Client: Which surface does the binder cover on this target, a DUF2158 domain-containing protein from Gammaproteobacteria?

The target sequence: MIEIGRIGLIESGDEIGCQVKVVNDSENTDGFLILTGKNLRDPKVEAFDGWVENEKELSGYFEESKWVIKWL

The starting minibinder, 92 residues long: MSVEMLIRLLVKLAERGIEKFEEGNYKKAEAIFLLMVIMLYRNGFAETPHPRSDEEAARGLLDFFERHVEDPEDRRKLERAARLWLEIRRAQ

The predicted pose of the binder on its target:
Amino acid sequence: MIEIGRIGLIESGDEIGCQVKVVNDSENTDGFLILTGKNLRDPKVEAFDGWVENEKELSGYFEESKWVIKWL
Amino acid sequence: MSVEMLIRLLVKLAERGIEKFEEGNYKKAEAIFLLMVIMLYRNGFAETPHPRSDEEAARGLLDFFERHVEDPEDRRKLERAARLWLEIRRAQ
């Protein structure tokens, strides 16, 4: 289950050991941002952006990444 | 992120951004096109960690498309998105 707005720990799959956070970005891009990085609470730590159009694609993105997430 | 996954995401962003541009929603079009630049740079597919200007950013996108995008329909769509973004930026 994807917890939009919460930071999670990637326990398995692509980028294992990184954190992930999904941000509803409908006001700007009409989609969702998928942020990954070593420490998402620290803006000085490098992070990567992904994007999907809707919740169905969000689920697909997590499946394609093979993610098992522990929501913090 | 793989090059193939990046290309798929960029094509979707270009399509949505062009749709917003054609509707006259330049604020959202600009935001969507800016994501294309951000994704290119943050996923390590540009020569520098940050673009030094809007012109450099658009060039970075165009260079990536020339090197990696084989489908001519996709390439034309992506190139249009990069050029429209620069138009929006220059009008501000």

Consultant: Its first two helices cover a strand bearing the target's D49 and W51, a loop with N28, T29 and D30, and a helix with E57, Y61 and E64. Acidic side chains surround exposed aromatic rings. All structures and outcomes here are computed, with effects judged by comparing predicted interfaces, and nothing is measured.

Client: The first trial is K12→Y + R42→P. The binder's K12 lies against the target's W51 and pairs with E57, while R42 pairs with the target's D49.

Consultant: Computed binding goes down, so the start remains the running best. Y12 rests on the target's W51 and V52, and P42 on E46. Both salt bridges disappear, and proline may also strain the second helix.

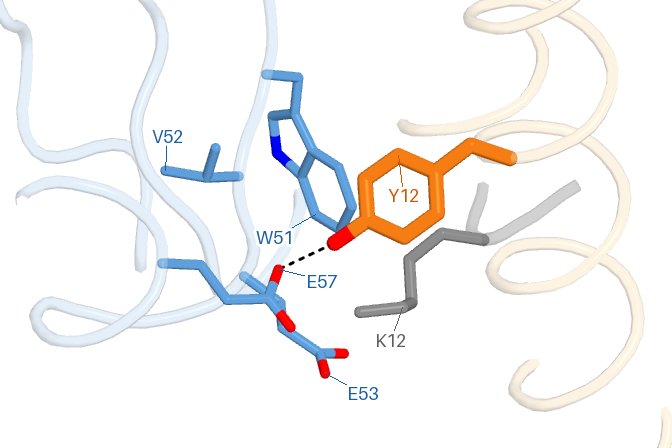
K12→Y near the target's W51, V52, E53 and E57, with the old side chain gray, the new one orange and target residues blue. Throughout, dashed lines are the polar contacts of just the one model drawn; the text counts only contacts that most of the models share.

Client: What about L35→R? That leucine, in the second helix, touches the target's T29, L33 and W51.

Consultant: The design is more likely to bind, by the model, and becomes the running best. R35 still touches T29 and L33 and adds a salt bridge to the target's D49. Arginine probably fits because its hydrocarbon stem replaces some of leucine's packing while its charged tip reaches the acid.

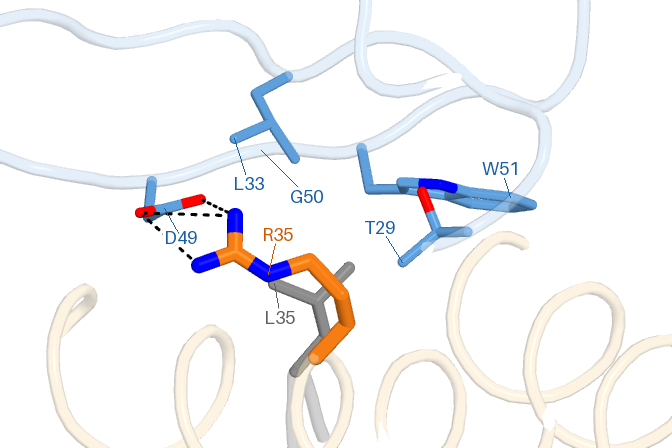
L35→R with the target's T29, L33, D49, G50 and W51.

Client: Next is L13→R + I38→L. The binder's L13 sits on the target's W51, and I38 against D49.

Consultant: Computed binding falls sharply, and both changes are dropped. The model cannot place the binder reliably, so there are no contacts to interpret. Burying a charge beside W51 could be costly, but the two effects cannot be separated.

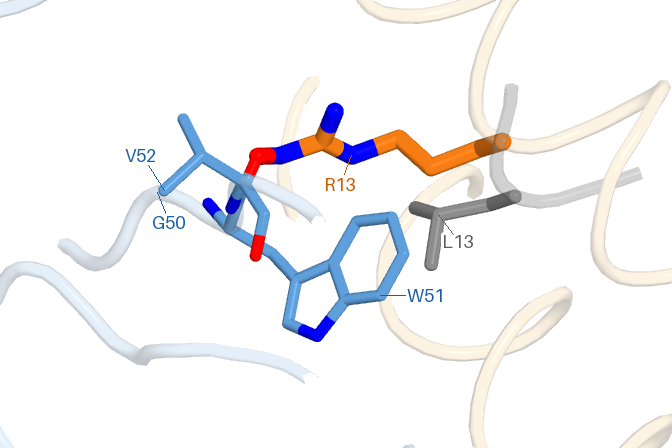
L13→R near the target's G50, W51 and V52.

Client: And M1→W + N43→R? The binder's M1 touches the target's Y61, and N43 hydrogen-bonds to the backbone of D49.

Consultant: This version is far less likely to bind, by the model. W1 meets the target's F48 and Y61, and R43 touches F48 and pairs with E15. However, the backbone bond goes, and the binder's M39 leaves the target's G50 and W51. The bulkier residues may disturb the fit along the strand.

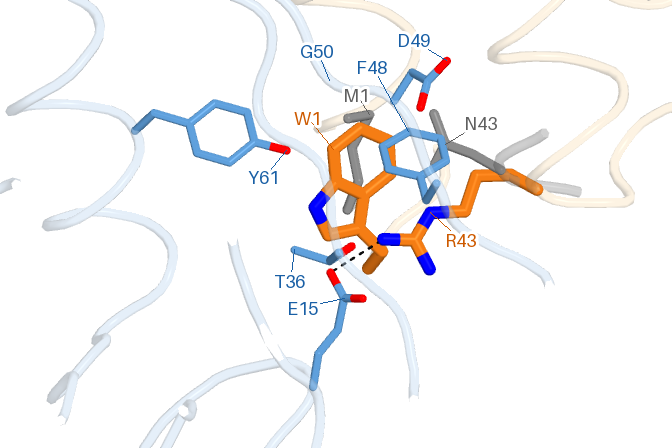
M1→W + N43→R with the target's E15, F48, D49, G50 and Y61.

Client: Take L9→Y + K12→D. In the running best, L9 touches the target's Y61, and K12 pairs with E53 and E57.

Consultant: There is a large drop in computed binding, and no trustworthy arrangement emerges. Aspartate would face acids that lysine attracted, and tyrosine may crowd the interface. Either could be responsible.

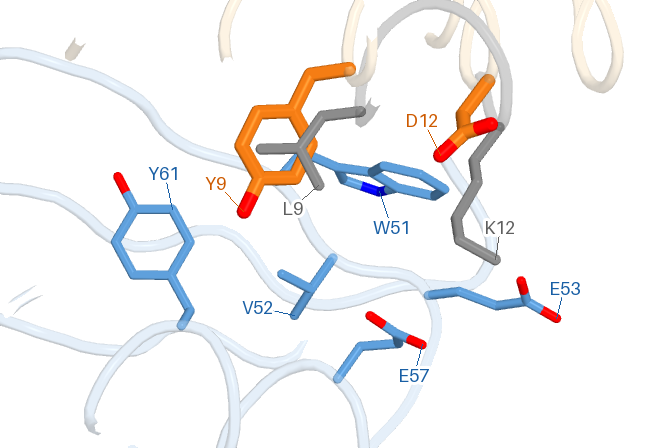
L9→Y + K12→D near the target's W51, E53, E57 and Y61.

Client: How does L9→Q + I32→K fare? L9 lies on the target's Y61, and I32 on T29.

Consultant: Computed binding goes up, and both changes enter the running best. Q9 rests on the target's W51 and hydrogen-bonds to its backbone. K32 bonds to the backbone of the target's T29 and pairs with D30, which the binder's K20 releases. Satisfying exposed polar groups plausibly helps, though this trial cannot divide the credit.

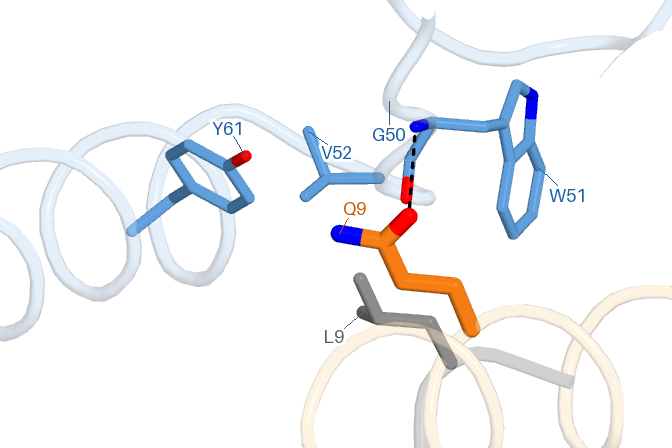
L9→Q with the target's G50, W51, V52 and Y61.

Client: Now K28→Y + R42→F. The binder's K28 pairs with the target's D30 and bonds to the backbone of S26, while R42 lies against D49.

Consultant: By the model, the result is much less likely to bind. Y28 only grazes the target's N28, and F42 covers A47, F48 and D49. The binder's K32 also lets go of D30. The added aromatic packing apparently cannot make up for removing positive charges from an acidic surface.

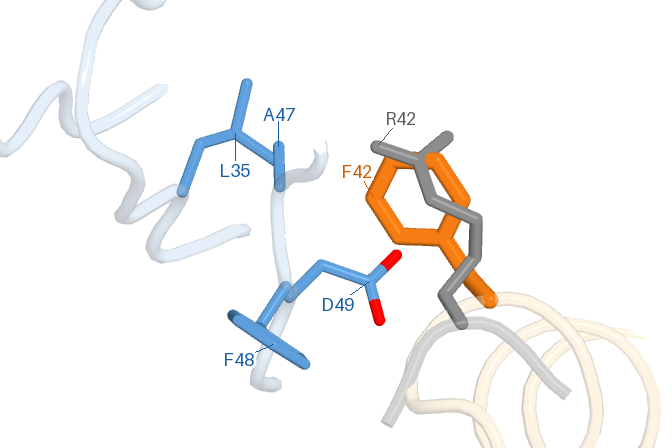
R42→F with the target's A47, F48 and D49.

Client: What of F21→Y, at a first-helix position with no lasting target contact?

Consultant: Computed binding stays about level, and F21 is retained. The tyrosine also stays clear of the target, so its hydroxyl presumably has nothing there to engage.

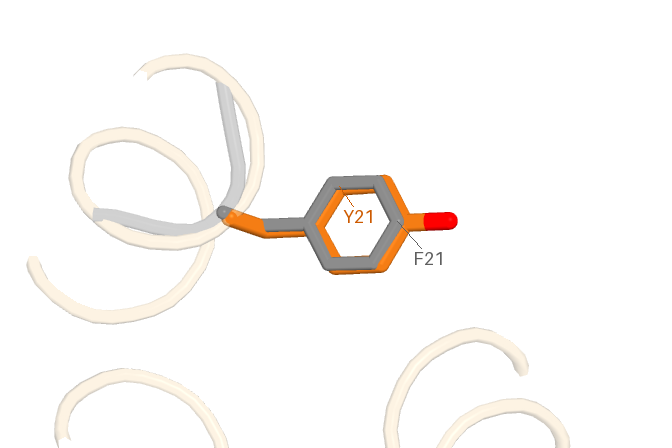
F21→Y, with no target residue close enough to draw.

Client: Then L6→M + K27→E. Neither binder residue touches the target consistently.

Consultant: The pair makes the design more likely to bind, by the model, and joins the running best. Neither new side chain makes a steady contact. The binder's M1 gains a backbone hydrogen bond to the target's E15 and touches G50, while M39 leaves W51. The effect may be indirect, and the contacts do not really explain it.

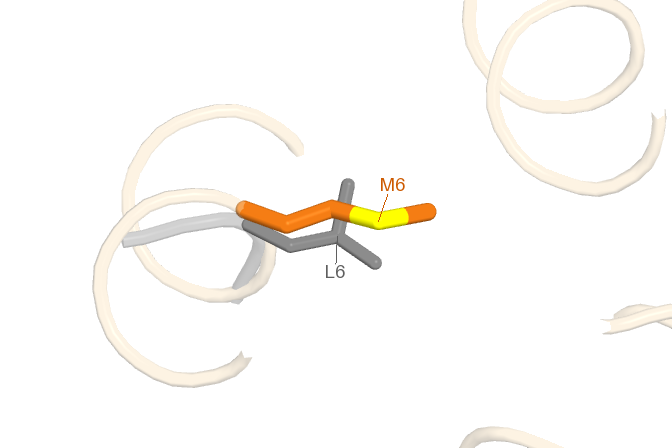
L6→M, with no target residue near enough to show.

Client: Consider R16→V + R35→Y. The binder's R16 pairs with the target's E53. R35 pairs with D49 and lies across T29, L33 and W51.

Consultant: Computed binding declines. V16 hardly reaches the target's W51 and E53. Y35 keeps the packing and hydrogen-bonds to D49, but the binder's K12 loses its pairing with E57. The missing salt bridges are the likely cost, with a neutral hydrogen bond an incomplete replacement.

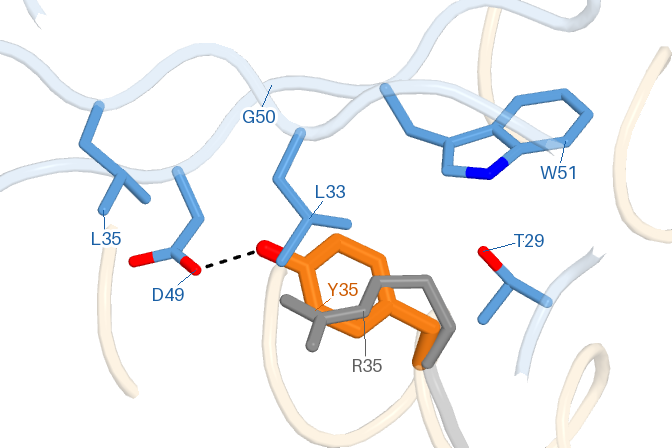
R35→Y with the target's T29, L33, D49 and W51.

Client: What happens with K32→I + R35→L, restoring the starting residues? K32 touches the target's T29 and pairs with D30, and R35 pairs with D49.

Consultant: Down goes computed binding, by a wide margin. I32 still touches T29, and L35 touches T29, L33 and W51, but neither can pair with an acid. The binder's K20 returns to D30, seemingly without compensating. This agrees with the earlier gain from arginine alone at 35.

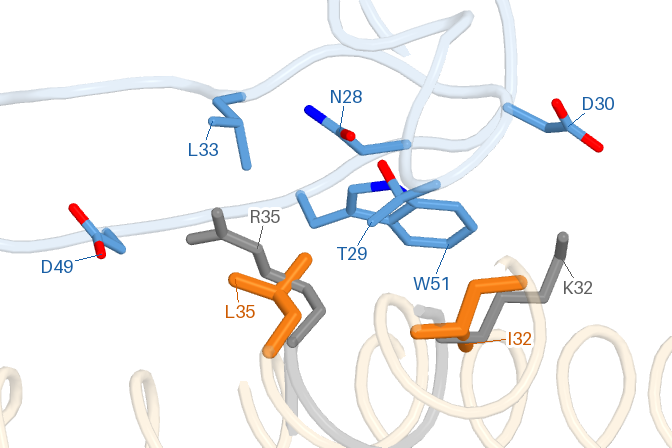
K32→I + R35→L with the target's T29, D30, L33, D49 and W51.

Client: And R8→K + K12→E? The binder's R8 pairs with the target's E64. K12 lies on W51 and pairs with E53 and E57.

Consultant: That design is less likely to bind, by the model. K8 keeps its charge but holds no steady contact, perhaps for lack of reach. E12 puts a negative charge beside the target's E53 and E57, probably turning attraction into repulsion.

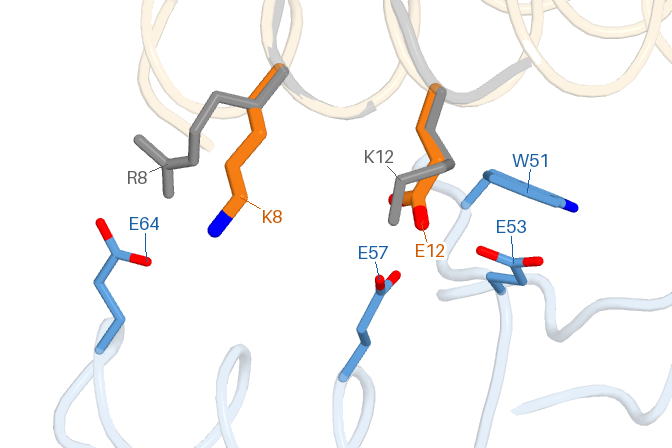
R8→K + K12→E near the target's W51, E53, E57 and E64.

Client: Next comes R16→L + N43→E. R16 pairs with the target's E53, and N43 bonds to the backbone of D49.

Consultant: Computed binding drops steeply. L16 settles on the target's W51, while E43 just brushes G50 and Y61. Both original polar links vanish, as do the binder's Q9 bond to the W51 backbone and K12 pairing with E57. The wider polar network appears to loosen.

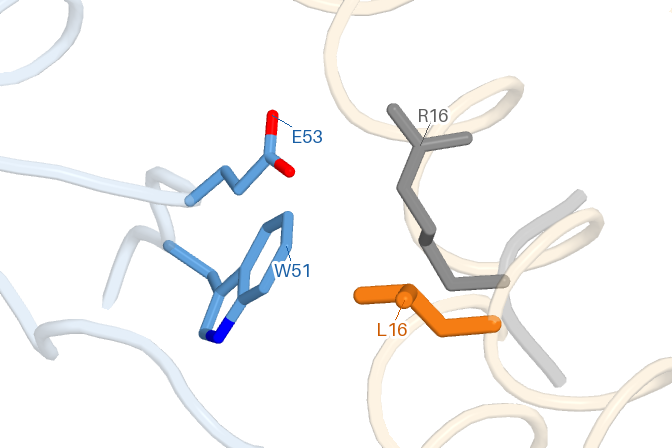
R16→L with the target's W51 and E53.

Client: How about Q9→Y alone? The glutamine touches the target's G50 and W51 and bonds to the W51 backbone.

Consultant: The model makes this far less likely to bind. Y9 touches the target's T29 and W51 without the backbone bond, and the binder's K12 stops packing against W51 and E53. The ring is probably too bulky for a spot where a slender amide fits.

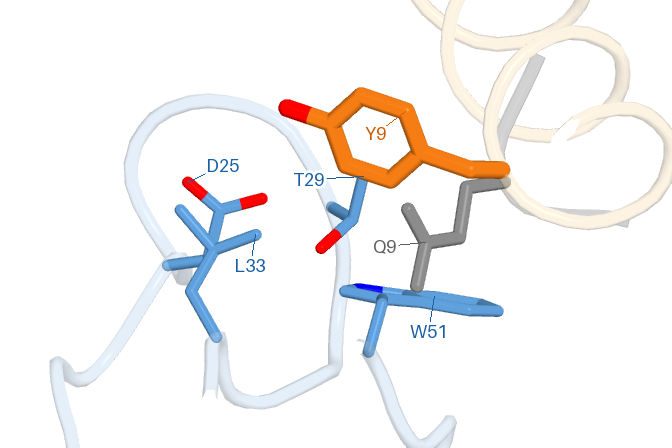
Q9→Y near the target's T29, L33 and W51, with the old binder laid onto the new pose.

Client: Now L13→E + K28→E. The binder's L13 rests on the target's W51, and K28 pairs with D30.

Consultant: Computed binding goes down heavily, and the binder docks differently. E13 ends up near the target's E64, a like charge, and E28 has no lasting partner. Replacing a hydrophobic contact and a salt bridge with acids probably makes the original placement unfavorable.

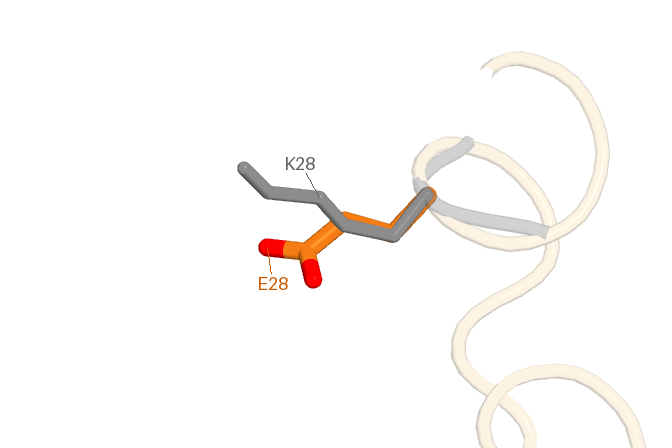
K28→E, with the old binder laid onto the new pose and no target residue close enough to draw.

Client: What does K32→F do? The lysine touches the target's T29 and pairs with D30.

Consultant: It leaves computed binding essentially unchanged, and K32 stays. F32 keeps the T29 contact without the salt bridge, while the binder's K28 gains a bond to the backbone of the target's N28. Charge at 32 thus seems dispensable, which points toward Q9 and R35 in the earlier paired trials.

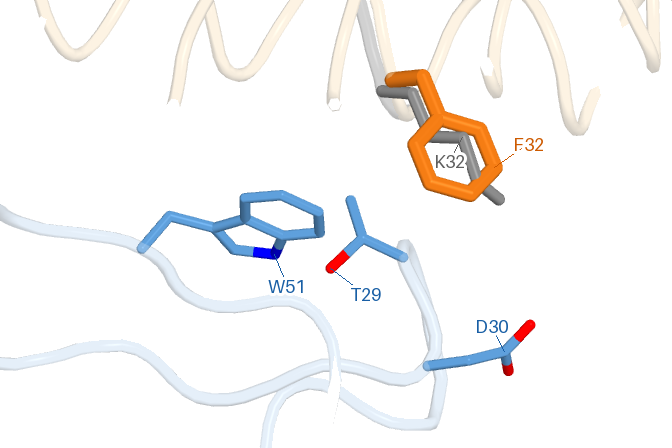
K32→F with the target's T29, D30 and W51.

Client: Take Q9→L + R76→E. Q9 bonds to the backbone of the target's W51, and R76, in the fourth helix, has no steady target contact.

Consultant: The design becomes less likely to bind, by the model. L9 turns to the target's Y61, the binder's M1 loses G50 and Y61, and E76 makes no regular contact. Losing the backbone bond is the likelier cause, though E76 could contribute.

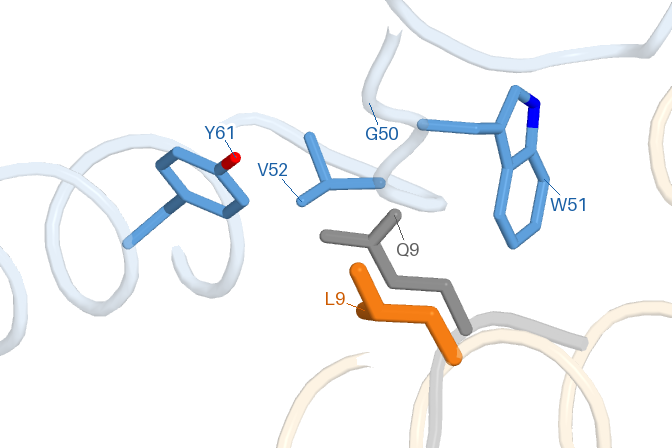
Q9→L with the target's G50, W51, V52 and Y61.

Client: And T48→S, in a binder loop with no consistent target contact?

Consultant: Computed binding hardly moves, so T48 remains. Serine also stays off the target, and the lost methyl group seems unimportant.

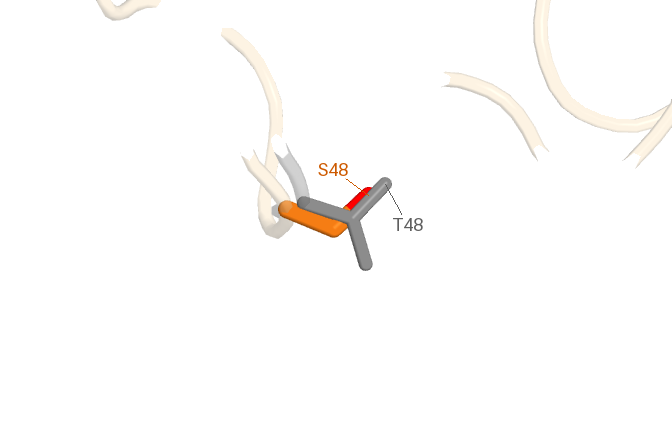
T48→S, with no target residue within drawing range.

Client: What about L13→M + R35→F? L13 touches the target's W51, and R35 spans T29, L33 and W51 while pairing with D49.

Consultant: A large fall in computed binding follows. M13 still touches W51, and F35 contacts all of arginine's partners but cannot form the salt bridge. That loss fits the other substitutions at 35, although methionine may share the blame.

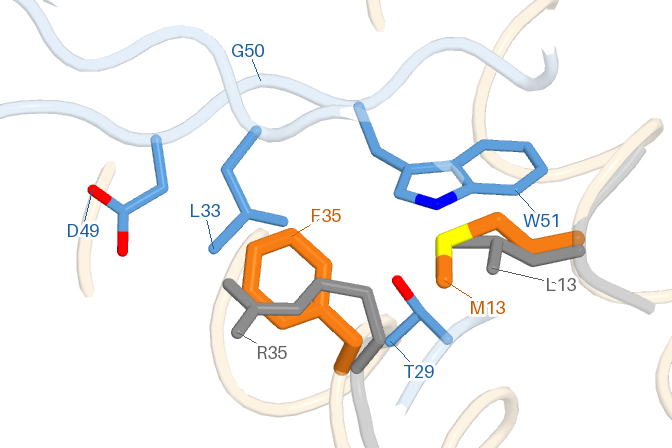
L13→M + R35→F with the target's T29, L33, D49 and W51.

Client: Which design is best overall?

Consultant: The one carrying L6→M + L9→Q + K27→E + I32→K + L35→R. By the model, it is far more likely to bind than the start, and its interface is predicted with confidence.

Its sequence: MSVEMMIRQLVKLAERGIEKFEEGNYEKAEAKFLRMVIMLYRNGFAETPHPRSDEEAARGLLDFFERHVEDPEDRRKLERAARLWLEIRRAQ

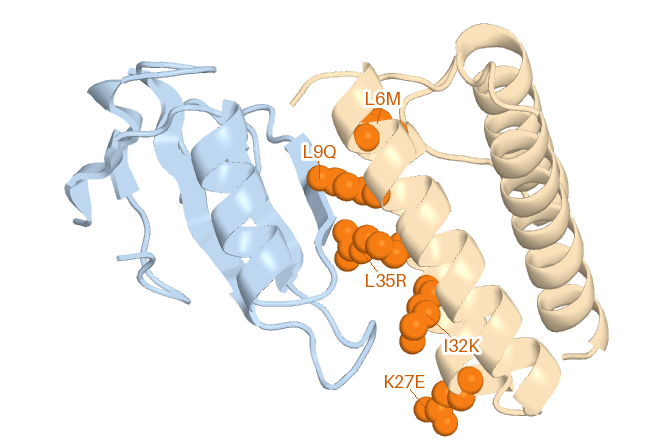
The whole final complex, with the target pale blue, the binder pale orange and the side chains that differ from the start as orange spheres.

Client: So what does this target want from a binder?

Consultant: The predictions favor close packing around the target's W51, ringed by positive charges. The clearest preferences are arginine at binder position 35, packing while reaching the target's D49, and glutamine at 9, bonding to the W51 backbone.

Paired trials more tentatively support the binder's L13 on the target's W51, N43 at the D49 backbone, and basic residues facing the target's acids: R8 toward E64, K12 toward E53 and E57, R16 toward E53, K28 toward D30 and R42 toward D49. Binder position 32 accepts lysine or phenylalanine against the target's T29.

The predictions discourage acids at these interface positions, a bulky ring at 9, and trading the salt bridge at 35 for packing alone.